# Side-chain changes in a nanobody against a STAS-like domain-containing protein

The target is a STAS-like domain-containing protein from Succinivibrio sp.

Target sequence, possibly one domain of the protein: MAHVIKTVVLPDGALASRKNAIPYRQEILQILSENSDGLVNIDLKGVKTISGSFADECIGVLVMQIGFENLIKRIKLINGSQNVVRSIADAINIRKLEMSSQI

Starting nanobody, numbered sequentially along the chain: QVQLQESGGGLVQAGGSLRLSCAASGSISRIEDMDWDRQAPGKQRELVATIFWPGITFYADSVKGRFTISRDNAKNTVYLQMNSLKPEDTAVYYCNARQQIGPDTFADYWGQGTQVTVSS

Predicted complex (target, then binder):
């Protein structure tokens, strides 16, 4: 059973800026790279909406950096609304398909 | 085409548990996510739970903490573990799969439903 290393709390409100997503992706990646196993919780409680651009920069890009299989083993979304979870899942899937087509 | 078969419904007393299964067959590649919906008599269908991957899930507030969705990719099957059942959970439960059939194009497939009845 995977152990939770840390929780990364995304900002409250409407998340739209790709630029504002970068520090959160960097924090997630740093935790994952400093720990060889375990889960990072991504807390979505305050997130009302999330754009595809923010979702991609924050989470989707991690597919390219650590691979799809590693990413889905290592993250858990908590407290998200259906639309927010779907937007993040869509961003992951887009990058997964992009990675496959480059081969 | 994707074909979905639900099973595991039945009659159970309040406080009891049931495990629903939804097996997918046919052209099952690129299934992005699978859902459980439910519809009680005279009510609108509501989303109960969604799974994309382990840890990437959603639950309706009315079932959070009591229901768990899981997916066995080797069997192409999604499960709904329903604990602490209440009479309000009485409904026909439907399985849905969303398949990517093009770069930005998706198709939805539905099962025929399985009845869950929770007696007080």
């Amino acid at each position: 059973m995977a152990h939770v290393i840390k929780t990364v709390v995304l900002p409250d409100g409407a998340l739209a800026s790709r630029k504002n997503a970068i520090p959160y992706r960097q924090e997630i990646l740093q935790i994952l790279s400093e720990n060889s196993d375990g889960l990072v919780n991504i807390d979505l409680k305050g997130v009302k909406t999330i754009s595809g651009s923010f979702a991609d920069e924050c989470i989707g890009v991690l597919v390219m950096q650590i691979g799809f299989e590693n990413l889905i083993k290592r993250i858990k979304l908590i407290n998200g609304s259906q639309n927010v979870v779907r937007s993040i899942a869509d961003a992951i899937n887009i990058r997964k398909l992009e990675m496959s087509s480059q081969i | 085409q994707v074909q979905l078969q639900e099973s595991g419904g039945g009659l159970v007393q309040a406080g009891g548990s049931l495990r629903l299964s939804c097996a997918a067959s046919g052209s099952i590649s690129r299934i992005e996510d699978m859902d459980w919906d439910r519809q009680a008599p005279g009510k609108q269908r509501e989303l109960v739970a969604t799974i994309f991957w382990p840890g990437i899930t959603f639950y309706a507030d009315s079932v959070k903490g009591r229901f768990t969705i899981s997916r066995d990719n080797a069997k192409n099957t999604v499960y709904l573990q329903m604990n602490s059942l209440k009479p309000e959970d009485t409904a026909v439960y439907y399985c849905n799969a969303r398949q990517q059939i093009g770069p930005d194009t998706f198709a939805d497939y539905w099962g025929q439903g399985t009845q869950v009845t929770v007696s007080s």

All structures and binding effects here are predictions, and experiments might show something different.

## 1. Phe58Asn

The predicted interaction made by the Phe58Asn mutant loses much of its strength against the baseline, which is the starting nanobody. In the binder's CDR2, Phe58 rests against target Ser81 and Gln82. With asparagine there, the nanobody cannot be placed reliably on the target, perhaps because a small amide cannot replace the ring's broad surface.

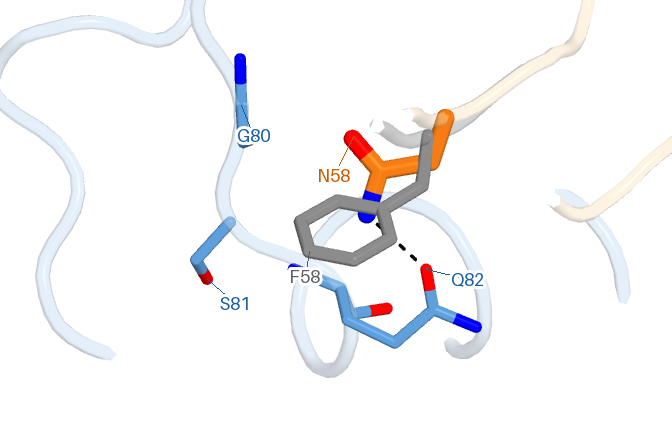
Phe58Asn is shown with the old side chain in gray, the new one in orange, and target Gly80, Ser81 and Gln82 in blue. Here and below, any dashes link polar atoms that lie close in one sampled model; the description keeps to bonds found in a majority of the models.

## 2. Gly55Phe

Here is the call for Gly55Phe: predicted binding is sharply down. Gly55 in CDR2 forms a backbone-to-backbone hydrogen bond with Leu77, on a target strand. The mutant has no dependable binding geometry, suggesting that a bulky ring obstructs this close approach or distorts the loop.

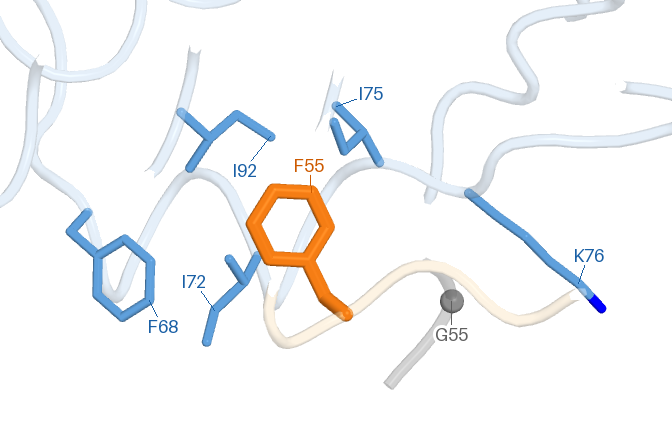
Gly55Phe appears with target Phe68, Ile72, Ile75, Lys76 and Ile92.

## 3. Arg98Leu

The Arg98Leu mutant's modelled binding falls far short of the baseline. Arg98 in CDR3 lies near target Arg86, so removing its positive charge might seem helpful. Yet leucine leaves the bound arrangement uncertain, and the contacts do not explain the loss.

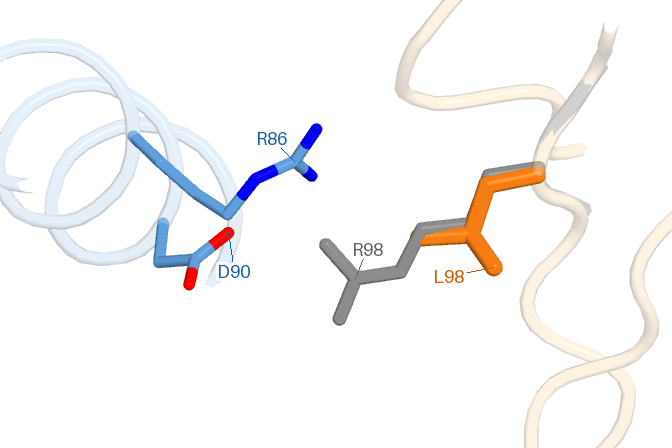
Arg98Leu is drawn with target Arg86 and Asp90.

## 4. Asp33Trp

The computed interaction of the Asp33Trp mutant keeps roughly the strength of the baseline. Asp33 in CDR1 forms a salt bridge with target Arg86, whereas tryptophan lies against that arginine. Aromatic contact may make up for the lost charge pairing. The baseline retains aspartate.

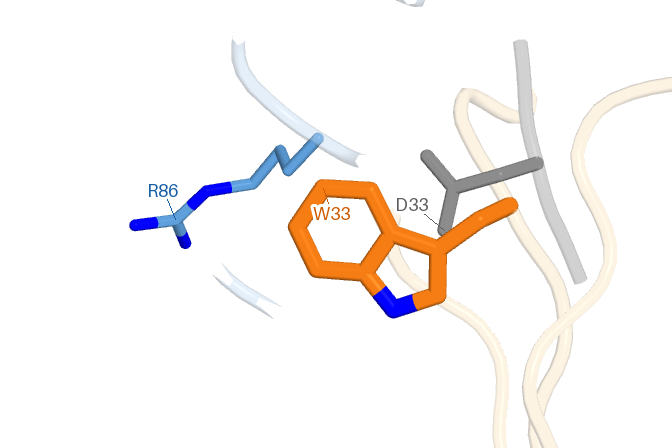
Asp33Trp is shown beside target Arg86.

## 5. Phe52Ile

For Phe52Ile, the prediction is that binding drops steeply. Phe52 in CDR2 covers Val85, Arg86 and Ala89 on a target helix, and isoleucine yields no trustworthy placement. Hydrophobicity alone appears insufficient: a branched side chain probably cannot span the helix face as the flat ring does.

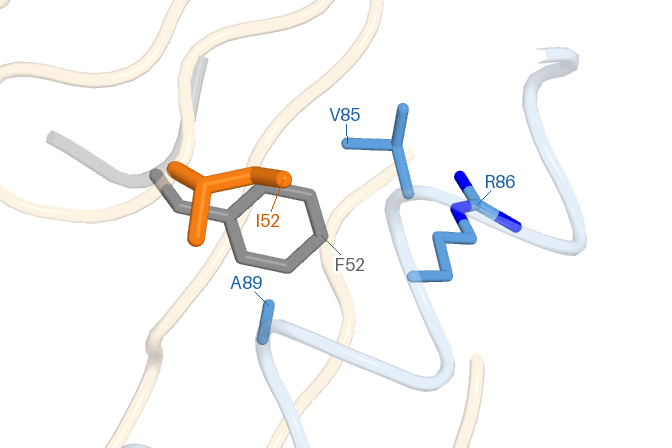
Phe52Ile appears with target Val85, Arg86 and Ala89.

## 6. Trp53Tyr/Arg98Lys

In predicted binding, the Trp53Tyr/Arg98Lys mutant greatly underperforms the baseline. Trp53 in CDR2 contacts a largely nonpolar target patch of Phe68, Ile72, Ala89, Ile92 and Asn93, while binder Arg98 neighbors target Arg86. Although both changes are chemically conservative, no convincing complex emerges. Either or both could be responsible.

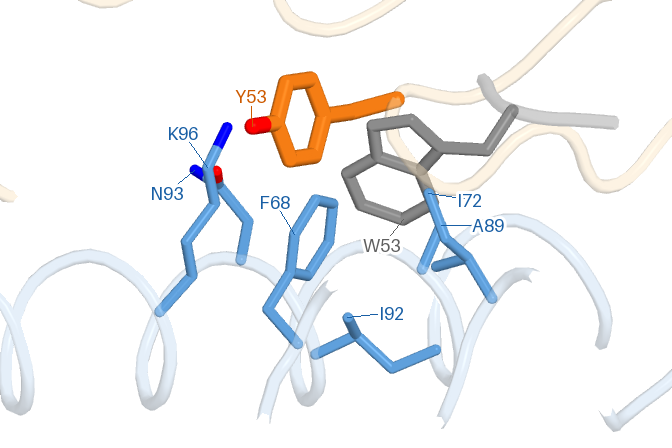
Trp53Tyr is drawn with target Phe68, Ile72, Ala89, Ile92, Asn93 and Lys96.

## 7. Trp53Ile/Pro54Val

The modelled interaction of the Trp53Ile/Pro54Val mutant gains strength over the baseline. Previously, binder Trp53 covers the nonpolar patch and Pro54 only grazes target Ile72. Now Ile53 keeps just the contact with target Asn93, while Val54 settles against target Phe68, Ala89, Ile92 and Asn93.

The gain comes even though binder Gly55 loses its hydrogen bond to target Leu77 and binder Ile56 loses contact with target Ile75. The loop may seat better with position 54 filling the patch, but neither change can take the credit alone. Both carry forward into the new baseline.

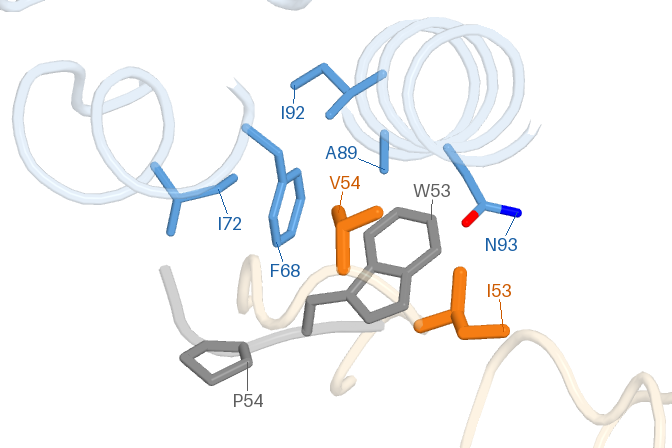
Trp53Ile/Pro54Val is shown with target Phe68, Ile72, Ala89, Ile92 and Asn93.

## 8. Arg98Tyr

The call for Arg98Tyr is that computed binding goes down. Tyrosine removes the like charge near target Arg86 but makes only glancing contact with it. Again, relieving an apparent repulsion does not help, for reasons the contacts leave unclear.

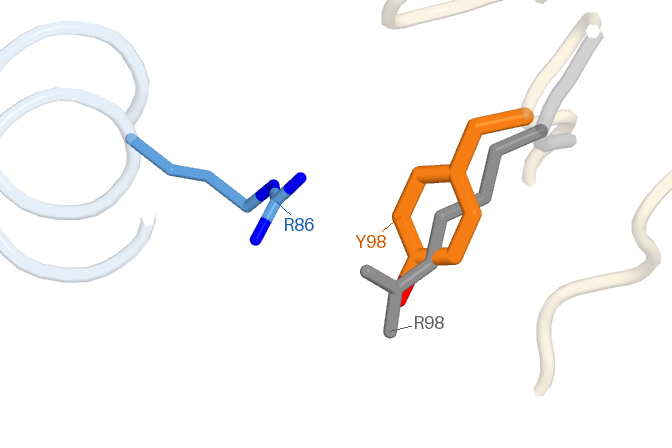
Arg98Tyr appears beside target Arg86.

## 9. Ile53Met

The Ile53Met mutant's expected binding roughly parallels the baseline. Binder Ile53 leans on target Asn93, which methionine merely brushes. With Val54 occupying the nonpolar patch, position 53 seems to play a peripheral role. Isoleucine stays.

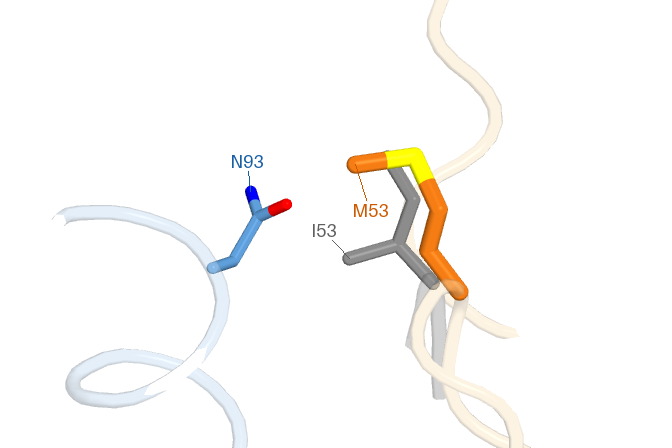
Ile53Met is drawn beside target Asn93.

## 10. Phe52Asp

The interaction made by the Phe52Asp mutant is predicted to be far weaker than the baseline's. The ring that covers target Val85, Arg86 and Ala89 is gone, and the nanobody's position becomes uncertain. Aspartate could in principle pair with the arginine, but it probably suits the neighboring valine and alanine poorly.

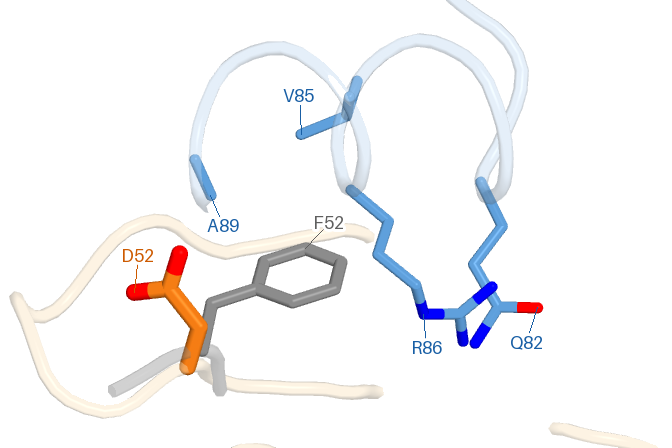
Phe52Asp is shown with target Gln82, Val85, Arg86 and Ala89.

## 11. Phe52Tyr/Val54Thr

Here is the prediction for Phe52Tyr/Val54Thr: binding is down by a wide margin. Binder Phe52 sits on the target helix and Val54 on the patch around target Phe68 and Ile92. Each change introduces a hydroxyl, and the mutant finds no reliable fit. Burying hydroxyls without hydrogen-bond partners is a plausible cost, though the effects cannot be separated.

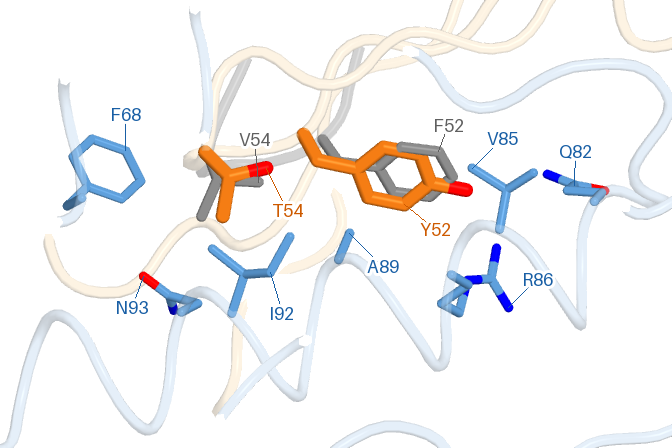
Phe52Tyr/Val54Thr appears with target Phe68, Gln82, Val85, Arg86, Ala89, Ile92 and Asn93.

## 12. Phe52Leu/Phe58Thr

The Phe52Leu/Phe58Thr mutant's computed binding trails far behind the baseline. The changes remove the rings lying against target Val85, Arg86 and Ala89 and near target Ser81 and Gln82, leaving no credible bound structure. This agrees with the single changes at these positions, where smaller side chains also seem unable to replace phenylalanine.

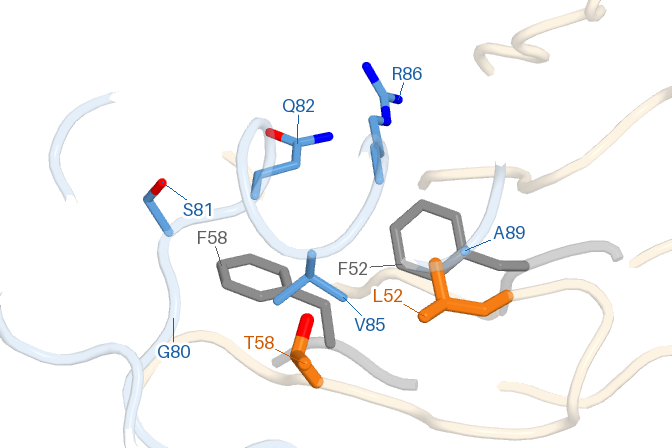
Phe52Leu/Phe58Thr is drawn with target Gly80, Ser81, Gln82, Val85, Arg86 and Ala89.

## 13. Ile56Leu

The predicted interaction of the Ile56Leu mutant gains strength over the baseline. At this CDR2 position, both isomers touch target Ile72, Leu77 and Ala89, so the contacts alone do not explain the gain. Leucine branches farther from the backbone and may fit the same nonpolar surface more comfortably. Leu56 joins the baseline.

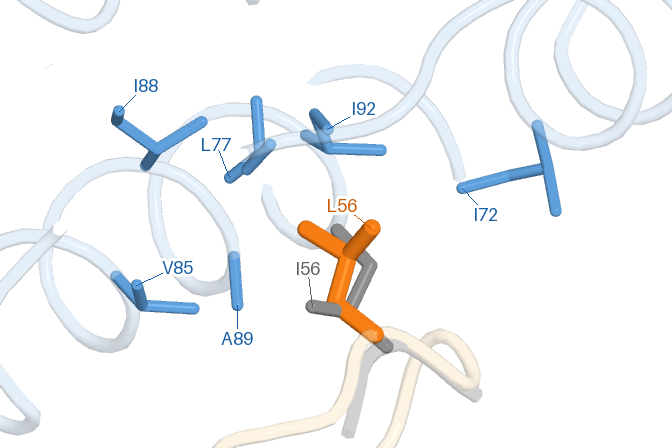
Ile56Leu is shown with target Ile72, Leu77, Val85, Ile88, Ala89 and Ile92.

## 14. Thr50Leu

For Thr50Leu, the call is a large fall in modelled binding. Thr50 in CDR2 hydrogen-bonds to target Gln82. Leucine's side chain cannot make that bond and needs more room, either of which could explain why the mutant lacks a well-defined placement.

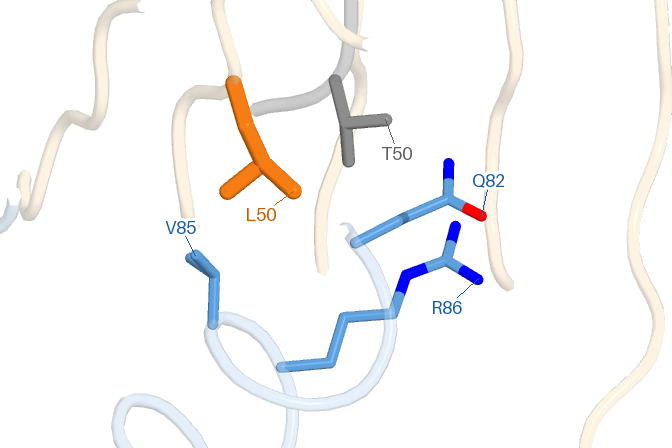
Thr50Leu appears with target Gln82, Val85 and Arg86.

## 15. Val54Arg

The Val54Arg mutant's predicted binding heavily underperforms the baseline. Binder Val54 at this stage nestles among target Phe68, Ile72, Ala89, Ile92 and Asn93. Arginine gives no dependable complex, probably because a long, charged side chain is hard to accommodate in this mostly hydrophobic patch.

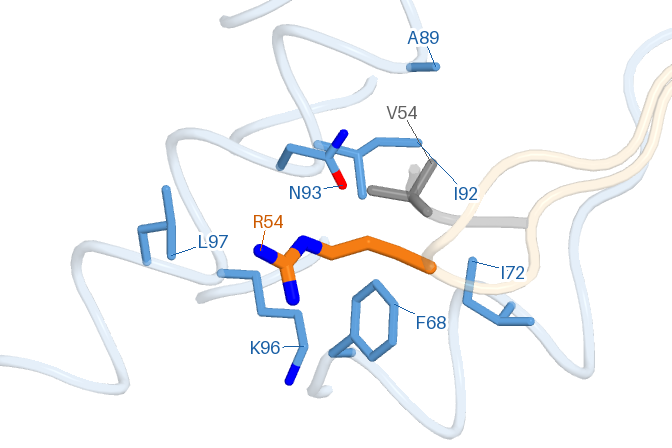
Val54Arg is drawn with target Phe68, Ile72, Ala89, Ile92, Asn93, Lys96 and Leu97.

## 16. Asp33Glu

The computed interaction of the Asp33Glu mutant is far stronger than the baseline's. Glutamate preserves the salt bridge that aspartate makes with target Arg86 and adds a hydrogen bond to target Gln82. Its extra methylene likely lets the carboxylate reach both residues, which lie about a helical turn apart. Glu33 enters the baseline.

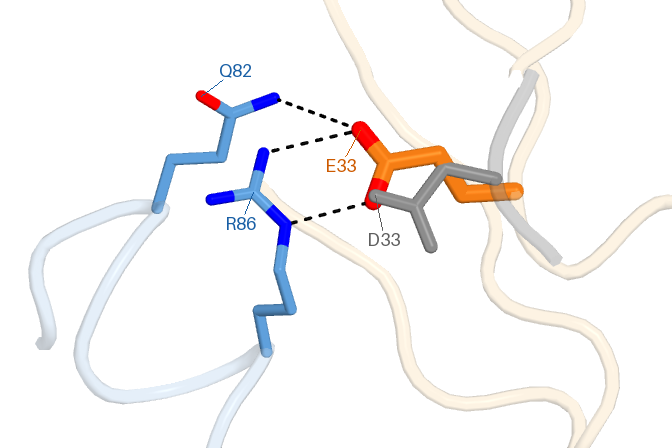
Asp33Glu is shown with target Gln82 and Arg86.

## 17. Phe52Asn/Leu56Asp

Here is the call for Phe52Asn/Leu56Asp: expected binding is far lower. Binder Phe52 covers target Val85, Arg86 and Ala89, and binder Leu56 meets target Ile72, Leu77 and Ala89. With an amide and a carboxylate in their place, the binding geometry is unresolved. Both groups are costly to strip of water, which may explain their joint effect.

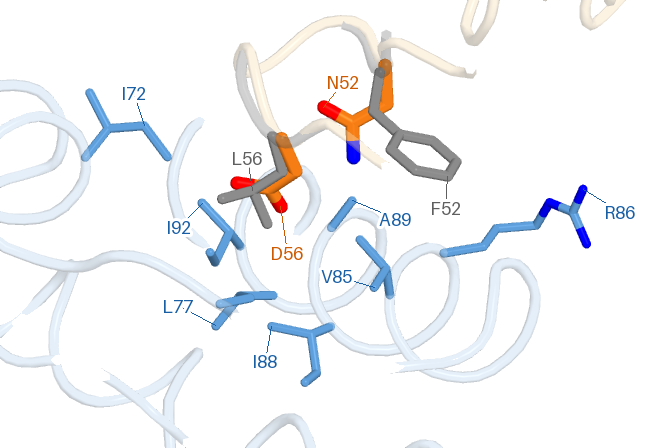
Phe52Asn/Leu56Asp appears with target Ile72, Leu77, Val85, Arg86, Ile88, Ala89 and Ile92.

## What this target wants from a binder

The best design overall is mutant 16, which carries Asp33Glu/Trp53Ile/Pro54Val/Ile56Leu. Its predicted binding is far better than the starting nanobody's, and its interface is modelled with confidence.

Final sequence: QVQLQESGGGLVQAGGSLRLSCAASGSISRIEEMDWDRQAPGKQRELVATIFIVGLTFYADSVKGRFTISRDNAKNTVYLQMNSLKPEDTAVYYCNARQQIGPDTFADYWGQGTQVTVSS

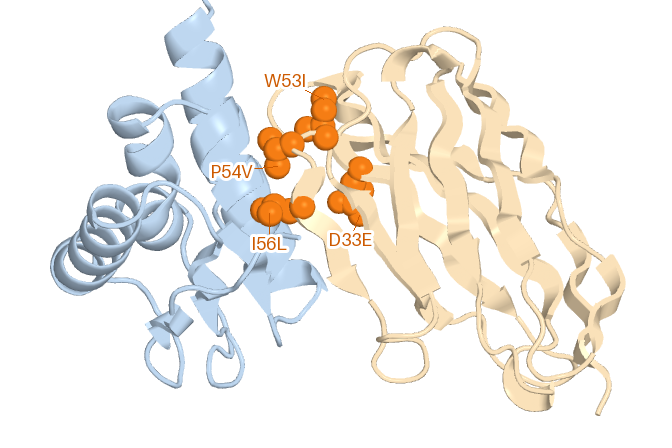
The whole final complex shows the target in pale blue and the binder in pale orange, with side chains that differ from the start as orange spheres.

The predictions favor a hydrophobic CDR2 surface gathered around target Ala89. On the binder, that means phenylalanine at 52 against the helix, compact valine at 54 (introduced together with Ile53) facing target Phe68 and Ile92, and leucine at 56 facing target Ile72 and Leu77. Phenylalanine at 58 extends the interface over target Gly80, Ser81 and Gln82.

Beside this core, they favor polar groups with suitable reach: threonine at binder position 50 for target Gln82, and glutamate at 33 for both target Gln82 and Arg86. Binder Arg98 is preferred to the replacements tried, despite the neighboring like charge, while position 53 tolerates methionine.

The predictions argue against replacing either phenylalanine, putting polar or charged groups into the hydrophobic core, swapping Thr50 for a larger nonpolar residue, or adding bulk at Gly55, at least in the starting loop.